# A nanobody against an Actinomycetota methyltransferase-domain protein

The starting design was a 112-residue nanobody bound, in the model, to an Actinomycetota protein containing a methylated-DNA-[protein]-cysteine S-methyltransferase DNA binding domain. All structures and binding effects here came from prediction, not from laboratory measurement.

Target sequence: MTPRAELVLERVRAIPPGFVRAYSDLDPGAPRFAGAVLSASDDPELPWHRVVRADGSVPKGARQRALLEAEEVPFRGDRVDMRAARIPSGADVASG

Starting nanobody: EVQLVESGGGLVQAGGSLRLSCVASGINIEDNAVAWYRQPPGNERDWVATIRQERIKYADSVKGRFTVSRDNAKNTLYLQMNSLEPEDTATYYCWDFVGLIWGQGTLVTVSS

This is the structural model for those sequences.
Amino acid sequence: MTPRAELVLERVRAIPPGFVRAYSDLDPGAPRFAGAVLSASDDPELPWHRVVRADGSVPKGARQRALLEAEEVPFRGDRVDMRAARIPSGADVASG
Amino acid sequence: EVQLVESGGGLVQAGGSLRLSCVASGINIEDNAVAWYRQPPGNERDWVATIRQERIKYADSVKGRFTVSRDNAKNTLYLQMNSLEPEDTATYYCWDFVGLIWGQGTLVTVSS
């Protein structure tokens, strides 16, 4: 497994219950690569359900929504409420 | 630069309490997602709790015994640990999801 793919998986494993990240949060230059890495993983403990699209839509449909709702992830209609649930992504963490 | 400094660890009897602190600099913890993790001796680092604004989530193993809070004026994250068990023995770390940085850790030893 390449170092880039390992980083994606580590970022996914770091997503705590009750929260989500977008594919672009996992690999900002290559969100589709991040999706491929998730699909190829055979880790049964990988919390793939905590990865959603940037607009809050859930690519795996009702199965993914059920897992997220069991973790009390808030929804607004058919989409995750990203303002409440998305772990913030930031290159600029502080002005010195 | 971003820094996280944990403190408050020590030796405590089972059933006892400790309060850990994580002082942050270079980031504002009020606007970030921050977490406590712990690493038991010889084991992998385990998630303990996360706070993001008004939402707090706890690992099942600590729910009801541990409480996360923060003091925004001091830019400090707290972990109040009650009803401690020997299985809680670990080095406790704070983690900042925005800065992607660990603190250096504080050791908690719970004796039976």
């Amino acid at each position: 497994m390449t170092p880039r793919a390992e980083l994606v998986l580590e970022r996914v494993r770091a997503i705590p219950p009750g929260f989500v990240r977008a594919y672009s949060d996992l690999d900002p230059g290559a969100p589709r690569f991040a999706g491929a890495v998730l699909s190829a993983s055979d880790d049964p403990e990988l919390p793939w359900h905590r990865v959603v699209r940037a607009d809050g839509s859930v690519p795996k449909g009702a199965r993914q929504r059920a897992l997220l709702e069991a973790e009390e992830v808030p929804f607004r209609g058919d989409r995750v409420d990203m303002r409440a649930a998305r772990i913030p992504s930031g290159a600029d963490v502080a002005s010195g | 630069e971003v820094q996280l400094v944990e403190s408050g660890g020590g030796l405590v009897q089972a059933g006892g309490s400790l309060r850990l602190s994580c002082v942050a600099s270079g980031i504002n913890i009020e606007d970030n997602a921050v977490a406590w993790y712990r690493q038991p001796p010889g084991n992998e680092r385990d998630w303990v709790a996360t706070i993001r604004q008004e939402r707090i989530k706890y690992a099942d193993s600590v729910k009801g015994r541990f409480t996360v809070s923060r003091d925004n004026a001091k830019n400090t994250l707290y972990l109040q640990m009650n009803s401690l068990e020997p299985e809680d023995t670990a080095t406790y770390y704070c983690w900042d999801f925005v800065g992607l940085i660990w603190g250096q850790g504080t050791l908690v030893t719970v004796s039976s």

Numbering ran sequentially along each chain, with no antibody scheme. The binder's framework W47 and CDR2 T50 rested on the target's P16–F19 loop. Binder R52, R55 and K57 spanned the target's F19, its E71–P74 stretch and residues from A84 to P88. Binder A33, F97 and V98 together covered target P16, I87, P88 and V93.

## The CDR1 edge and the CDR2 tip

G26H replaced a CDR1 glycine that had no steady target contact. The mutant was predicted to behave like the starting design. The histidine only brushed the target's terminal S95 and G96, probably too peripheral to matter, and binder R55 lost contact with target A84. The glycine stayed.

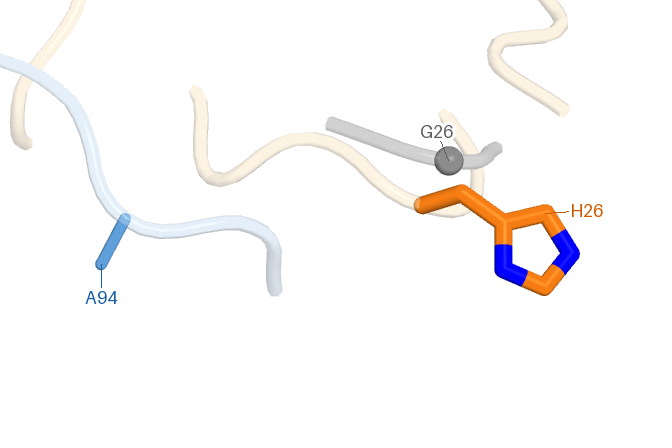
G26H near target A94, with the old side chain gray, the new one orange and target residues blue. These views use one predicted model apiece and draw its polar contacts as dashes; the discussion ignores those that don't recur across predictions.

R55T+V98A shortened two binder side chains. R55 had hydrogen-bonded to the backbone of target G18 and E72 and lain against F19, P74 and A84, while V98 had touched target P88 and V93. Relative to the starting design, the mutant was predicted to bind worse. No reliable pose emerged, neither substitution could be blamed alone, and both were dropped.

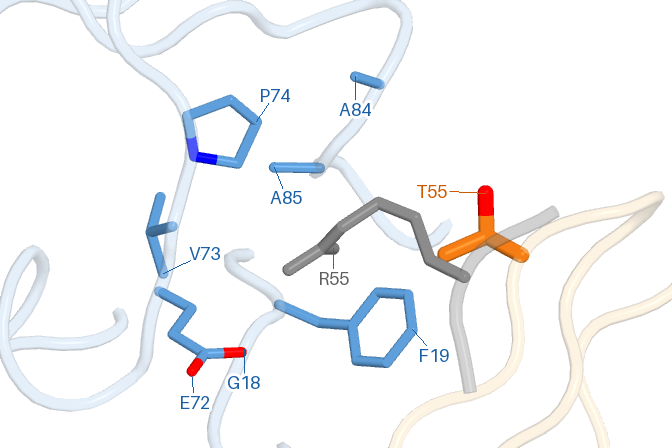
R55T among target G18, F19, E72, P74 and A84.

## CDR3 and CDR2 around target F19 and I87

F97V changed a CDR3 phenylalanine that sat against target P16 and I87. The computed verdict was strongly favorable. Valine kept the I87 contact, while binder W95 now reached target A14 and binder L100 reached target E10. Removing the bulky ring probably let CDR3 settle closer to that target helix. This became the best design so far.

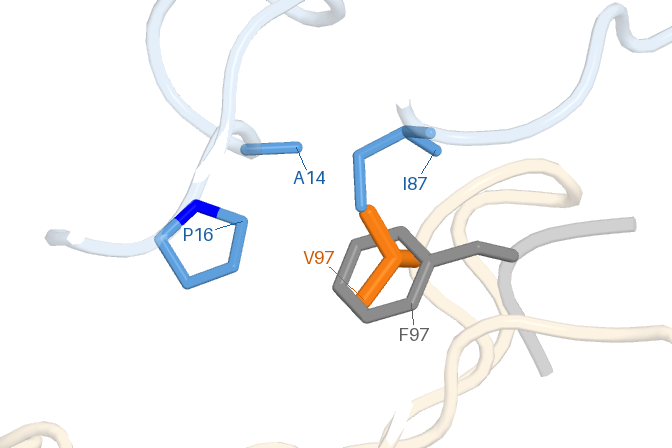
F97V beside target A14, P16 and I87.

R52Y replaced a binder arginine that touched target F19 and P88 and hydrogen-bonded to the R86 backbone. The prediction suggested binding about as avid as in the best design so far. Tyrosine gave up that bond but covered target F19, I87 and P88. Binder R55 gained a bond to the target A84 backbone, and binder V98 left P88. Gains and losses apparently balanced, and arginine was retained.

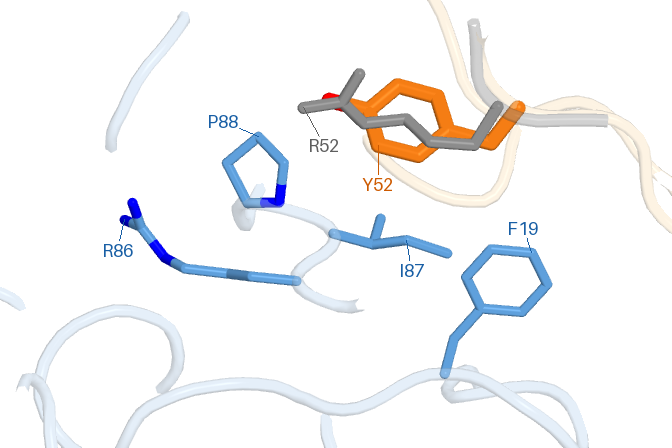
R52Y with target F19, R86, I87 and P88.

R55S removed the binder arginine's bonds to the target G18 and E72 backbone and its reach across F19 and P74. Predicted binding showed no real shift. Serine touched target F19 and bonded to the A84 backbone. Binder K57 traded its salt bridge with target E72 for a backbone bond, and binder K63 took up the bridge. Binder V97 reached target P16, while R52 and V98 left target P88. This rearrangement may have compensated for the missing arginine, but the substitution was not kept.

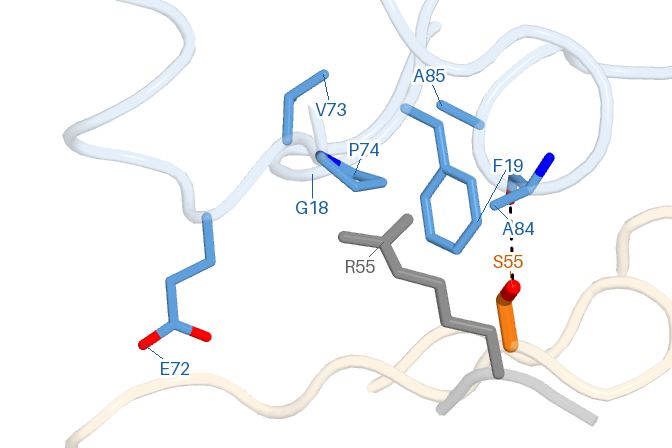
R55S among target G18, F19, E72, P74 and A84.

V98F enlarged a CDR3 valine that rested on target P88. The model had the mutant binding much less tightly than the best design so far. Phenylalanine touched target I87 and P88 and made a backbone-to-backbone hydrogen bond with G90, but binder R52 lost P88. The ring may have crowded this loop despite the added contacts. Valine stayed.

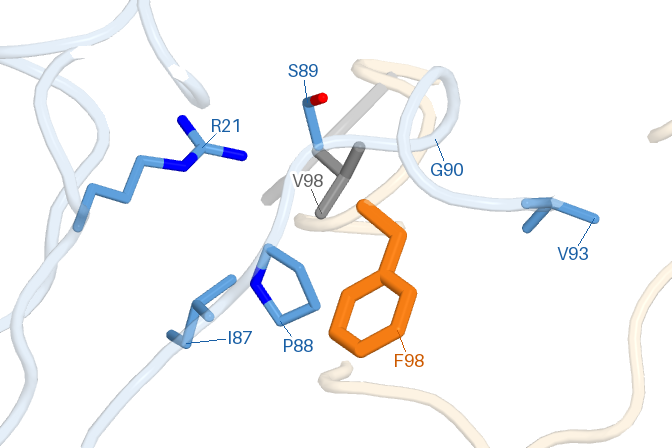
V98F against target I87, P88 and G90.

## The target's E72 patch and the CDR3 flank

K57M replaced a binder lysine that lay along target G18 and F19 and formed a salt bridge with E72. The mutant was predicted to be an improved binder. Methionine fitted against G18, F19 and E72, and binder K63 supplied the salt bridge. A flexible, uncharged chain probably suited this partly nonpolar surface while the charge pairing survived nearby. It was carried forward alongside F97V.

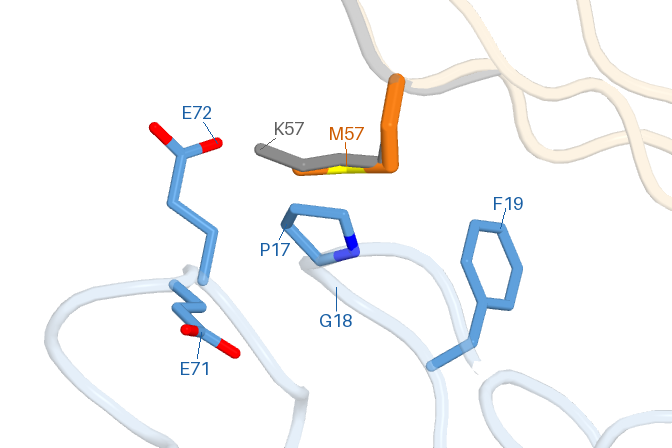
K57M beside target G18, F19 and E72.

V98F was tested on this new background, where the binder's valine only grazed target R21 and I87 through G90. Relative to the best design so far, predicted binding was worse. The ring pressed on target I87, P88 and G90, and binder R52 lost its bond to the target R86 backbone. Extra bulk again seemed a poor fit, and it was dropped.

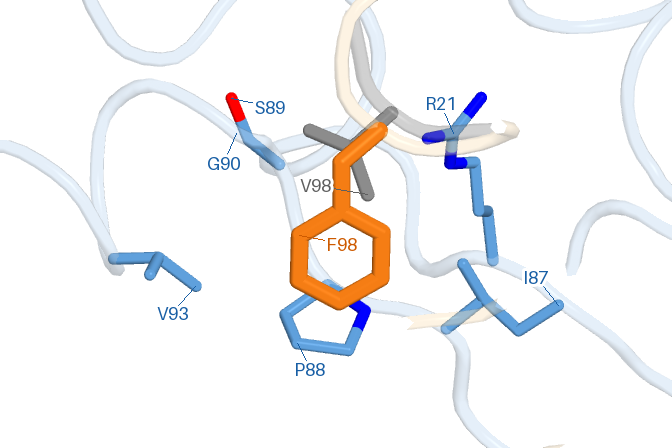
V98F beside target R21 and the I87–G90 stretch.

M57Y+L100I altered the binder's methionine on target G18, F19 and E72 and its leucine on target E10. The computed verdict was strongly unfavorable, and the model could not place the binder with confidence. A rigid ring might not have fitted where methionine did, but the isoleucine's share was unknown. Neither was kept.

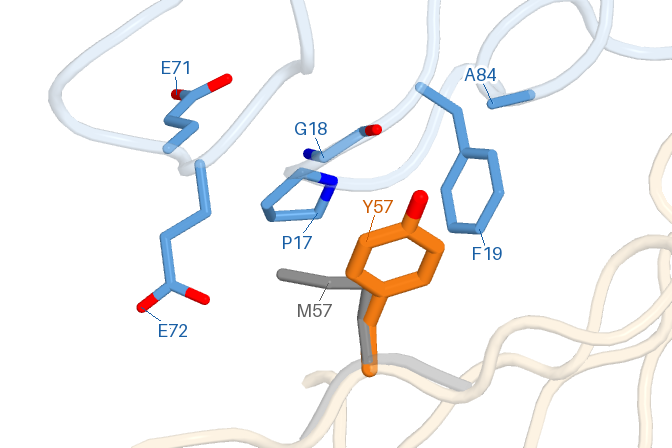
M57Y laid onto the earlier design's pose, near target G18, F19 and E72.

R55I replaced the binder arginine that bonded to the target G18 and E72 backbone and touched P74 and A84. The mutant was expected to bind far less avidly, with no dependable pose. Isoleucine could offer no side-chain hydrogen bond, whereas even serine had found a backbone partner, which may explain the difference. Arginine stayed.

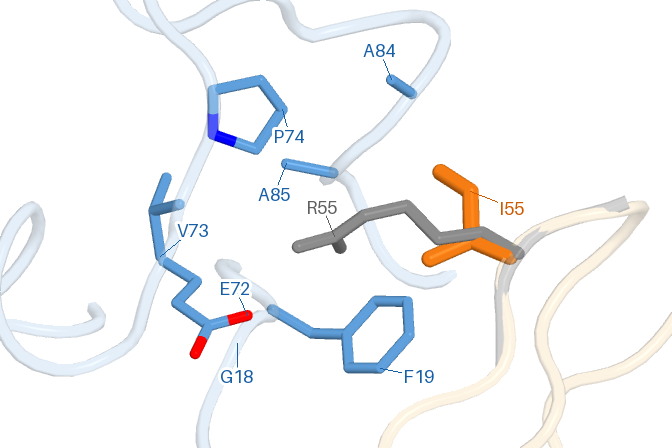
R55I laid onto the earlier design's pose, near target G18, E72, P74 and A84.

M57L exchanged the binder methionine on target G18, F19 and E72 for another nonpolar residue. Predicted binding moved downward from the best design so far. Leucine held G18 and F19 but lost E72, suggesting that methionine's longer, unbranched shape mattered as well as its hydrophobicity. Methionine was retained.

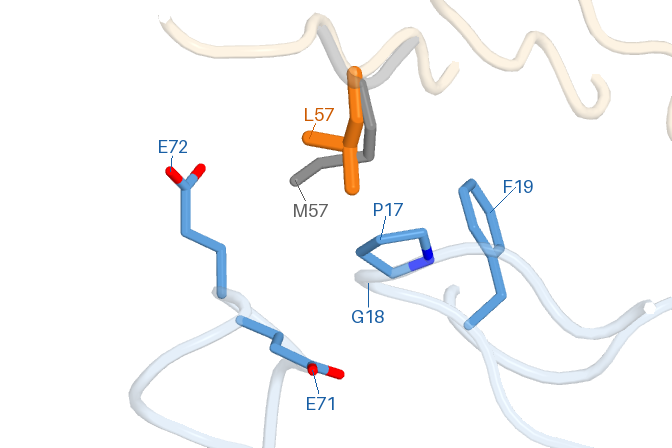
M57L with target G18, F19 and E72.

R55K+L100R changed the binder arginine bonded to target G18 and E72, along with the leucine touching target E10. By prediction, this left the binder holding much less tightly, and no trustworthy pose was found. Lysine lacks arginine's spread of hydrogen-bond donors, and the new arginine might have met repulsion from target R11 and R13. The two effects could not be separated, and both substitutions were discarded.

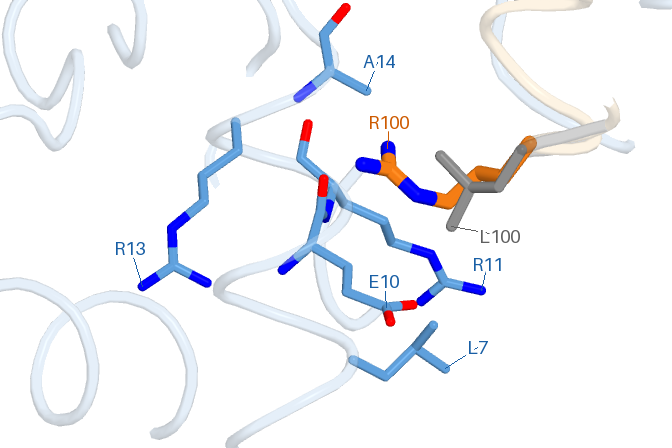
L100R laid onto the earlier design's pose, near target E10, R11, R13 and A14.

## CDR1 and CDR2 along the target's R83–V93 stretch

R52Y was revisited with M57 in place, the binder arginine still touching target F19 and P88 and bonding to the R86 backbone. The mutant was modelled as equivalent to the best design so far. Tyrosine again covered target F19, I87 and P88, and binder R55 gained a bond to the target A84 backbone. Either large side chain seemed able to fill this space, and arginine stayed.

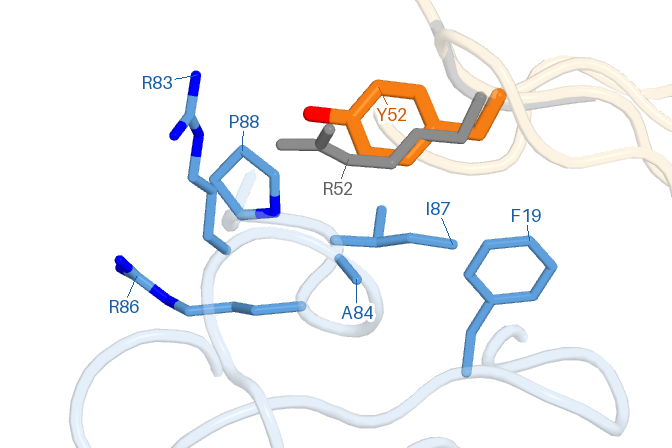
R52Y among target F19, R86, I87 and P88.

N32H+Q53R changed two binder residues at the rim, where N32 had skimmed target V93 and Q53 had skimmed target R83. Relative to the best design so far, the mutant was predicted to bind better. Histidine settled against V93, R53 had no steady partner, and binder R52 lost its bond to the target R86 backbone. The firmer V93 contact was a plausible cause, but neither substitution was tested alone. Both were carried forward.

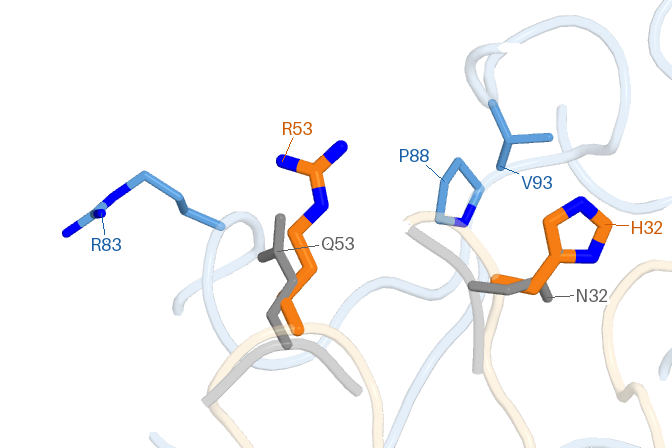
N32H+Q53R with target R83, P88 and V93.

## From the target's F19 loop to I87

R55N shortened the binder arginine that bonded to the target G18 and E72 backbone and lay over F19 and P74. The computed verdict was strongly unfavorable, with no convincing pose. Asparagine was probably too short to make the same bonds. Why serine had been tolerated was unclear, although that design still carried K57. Arginine was kept.

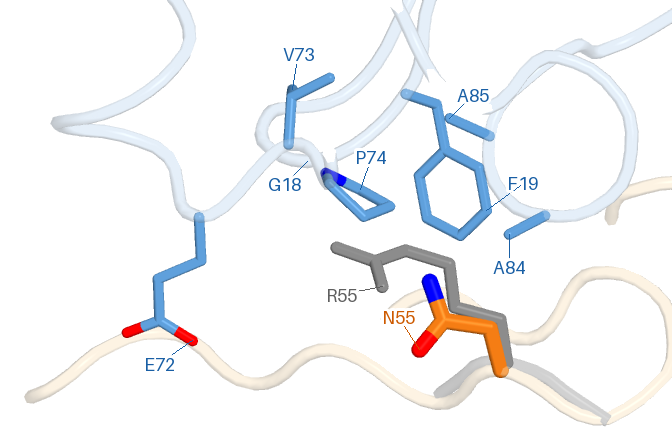
R55N laid onto the earlier design's pose, near target G18, F19, E72 and P74.

M57N put a short polar residue where the binder's methionine covered target G18, F19 and E72. The model indicated far less avid binding than for the best design so far. Asparagine bonded to the target P17 backbone but lost all of methionine's packing, apparently a poor trade. It was rejected.

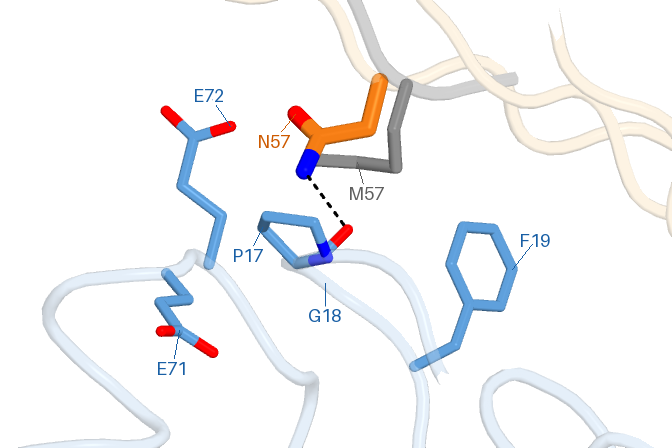
M57N near target P17, G18, F19 and E72.

R52G+L100I removed the binder side chain lying on target F19 and P88 and reshaped the leucine on target E10. Predicted binding fell sharply. Glycine made only slight contact with F19, while isoleucine touched E10 and R11. The gap at binder position 52 was a likely cause, but L100I had now appeared in two poor mutants and could not be cleared. Neither was kept.

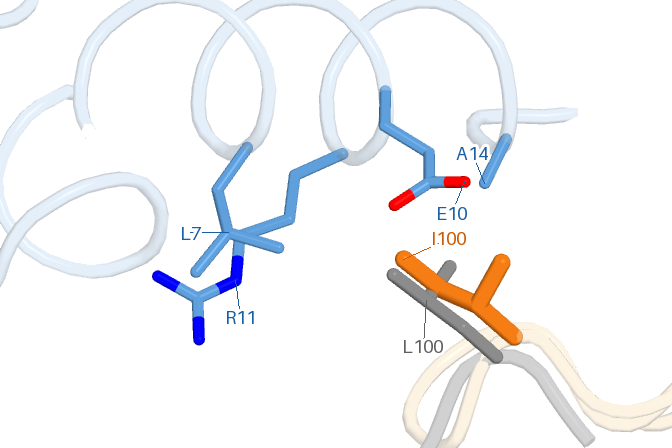
L100I beside target L7, E10, R11 and A14.

A33E replaced a small CDR1 alanine resting on target I87. The prediction left the binder attached much less tightly than the best design so far. Glutamate still touched I87, and binder R52 bonded to the target R83 and R86 backbone. However, R52 lost target P88 and binder V97 lost target P16. A larger, charged group probably disturbed this nonpolar patch. Alanine stayed.

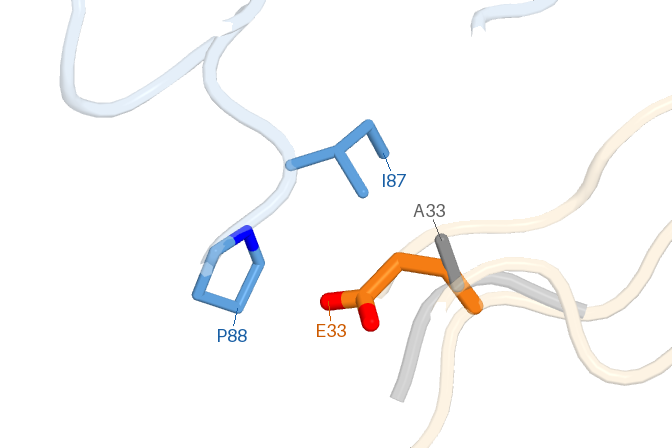
A33E beside target I87 and P88.

## The assembled interface

The best design overall carried N32H+Q53R+K57M+F97V. It had a confidently modelled interface and was predicted to bind far better than the start.

Final nanobody: EVQLVESGGGLVQAGGSLRLSCVASGINIEDHAVAWYRQPPGNERDWVATIRRERIMYADSVKGRFTVSRDNAKNTLYLQMNSLEPEDTATYYCWDVVGLIWGQGTLVTVSS

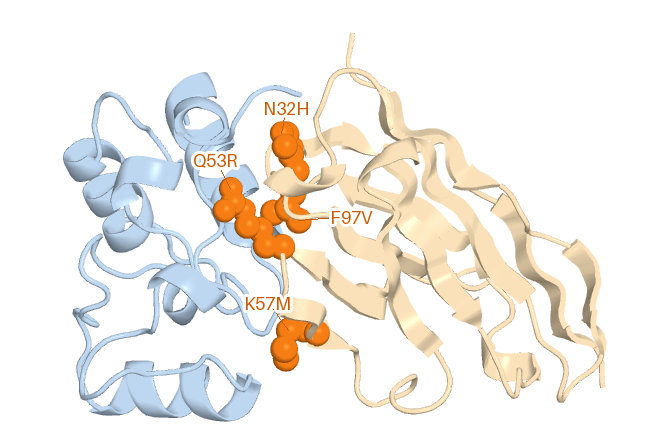
The whole final complex, with the target pale blue, the binder pale orange and side chains that differ from the start as orange spheres.

The predictions favored close nonpolar coverage of the target's P16–F19 loop and I87–P88. Binder W47 and T50, never varied, lay on the first, and a small A33 sat on I87. A compact V97 touched target A14, P16 and I87, with binder W95 and L100 reaching the target helix at A14 and E10. Binder position 52 did equally well with arginine or tyrosine over target F19 and P88.

Around target G18 and E72, the model preferred binder R55 for backbone hydrogen bonds and M57 for flexible packing, with K63 providing the salt bridge. Binder H32 on target V93 was favored together with R53. The predictions argued against phenylalanine at binder positions 97 and 98, glutamate at 33, and leucine or asparagine at 57. At 55 they warned against isoleucine and asparagine, and only serine, on an earlier background, matched arginine.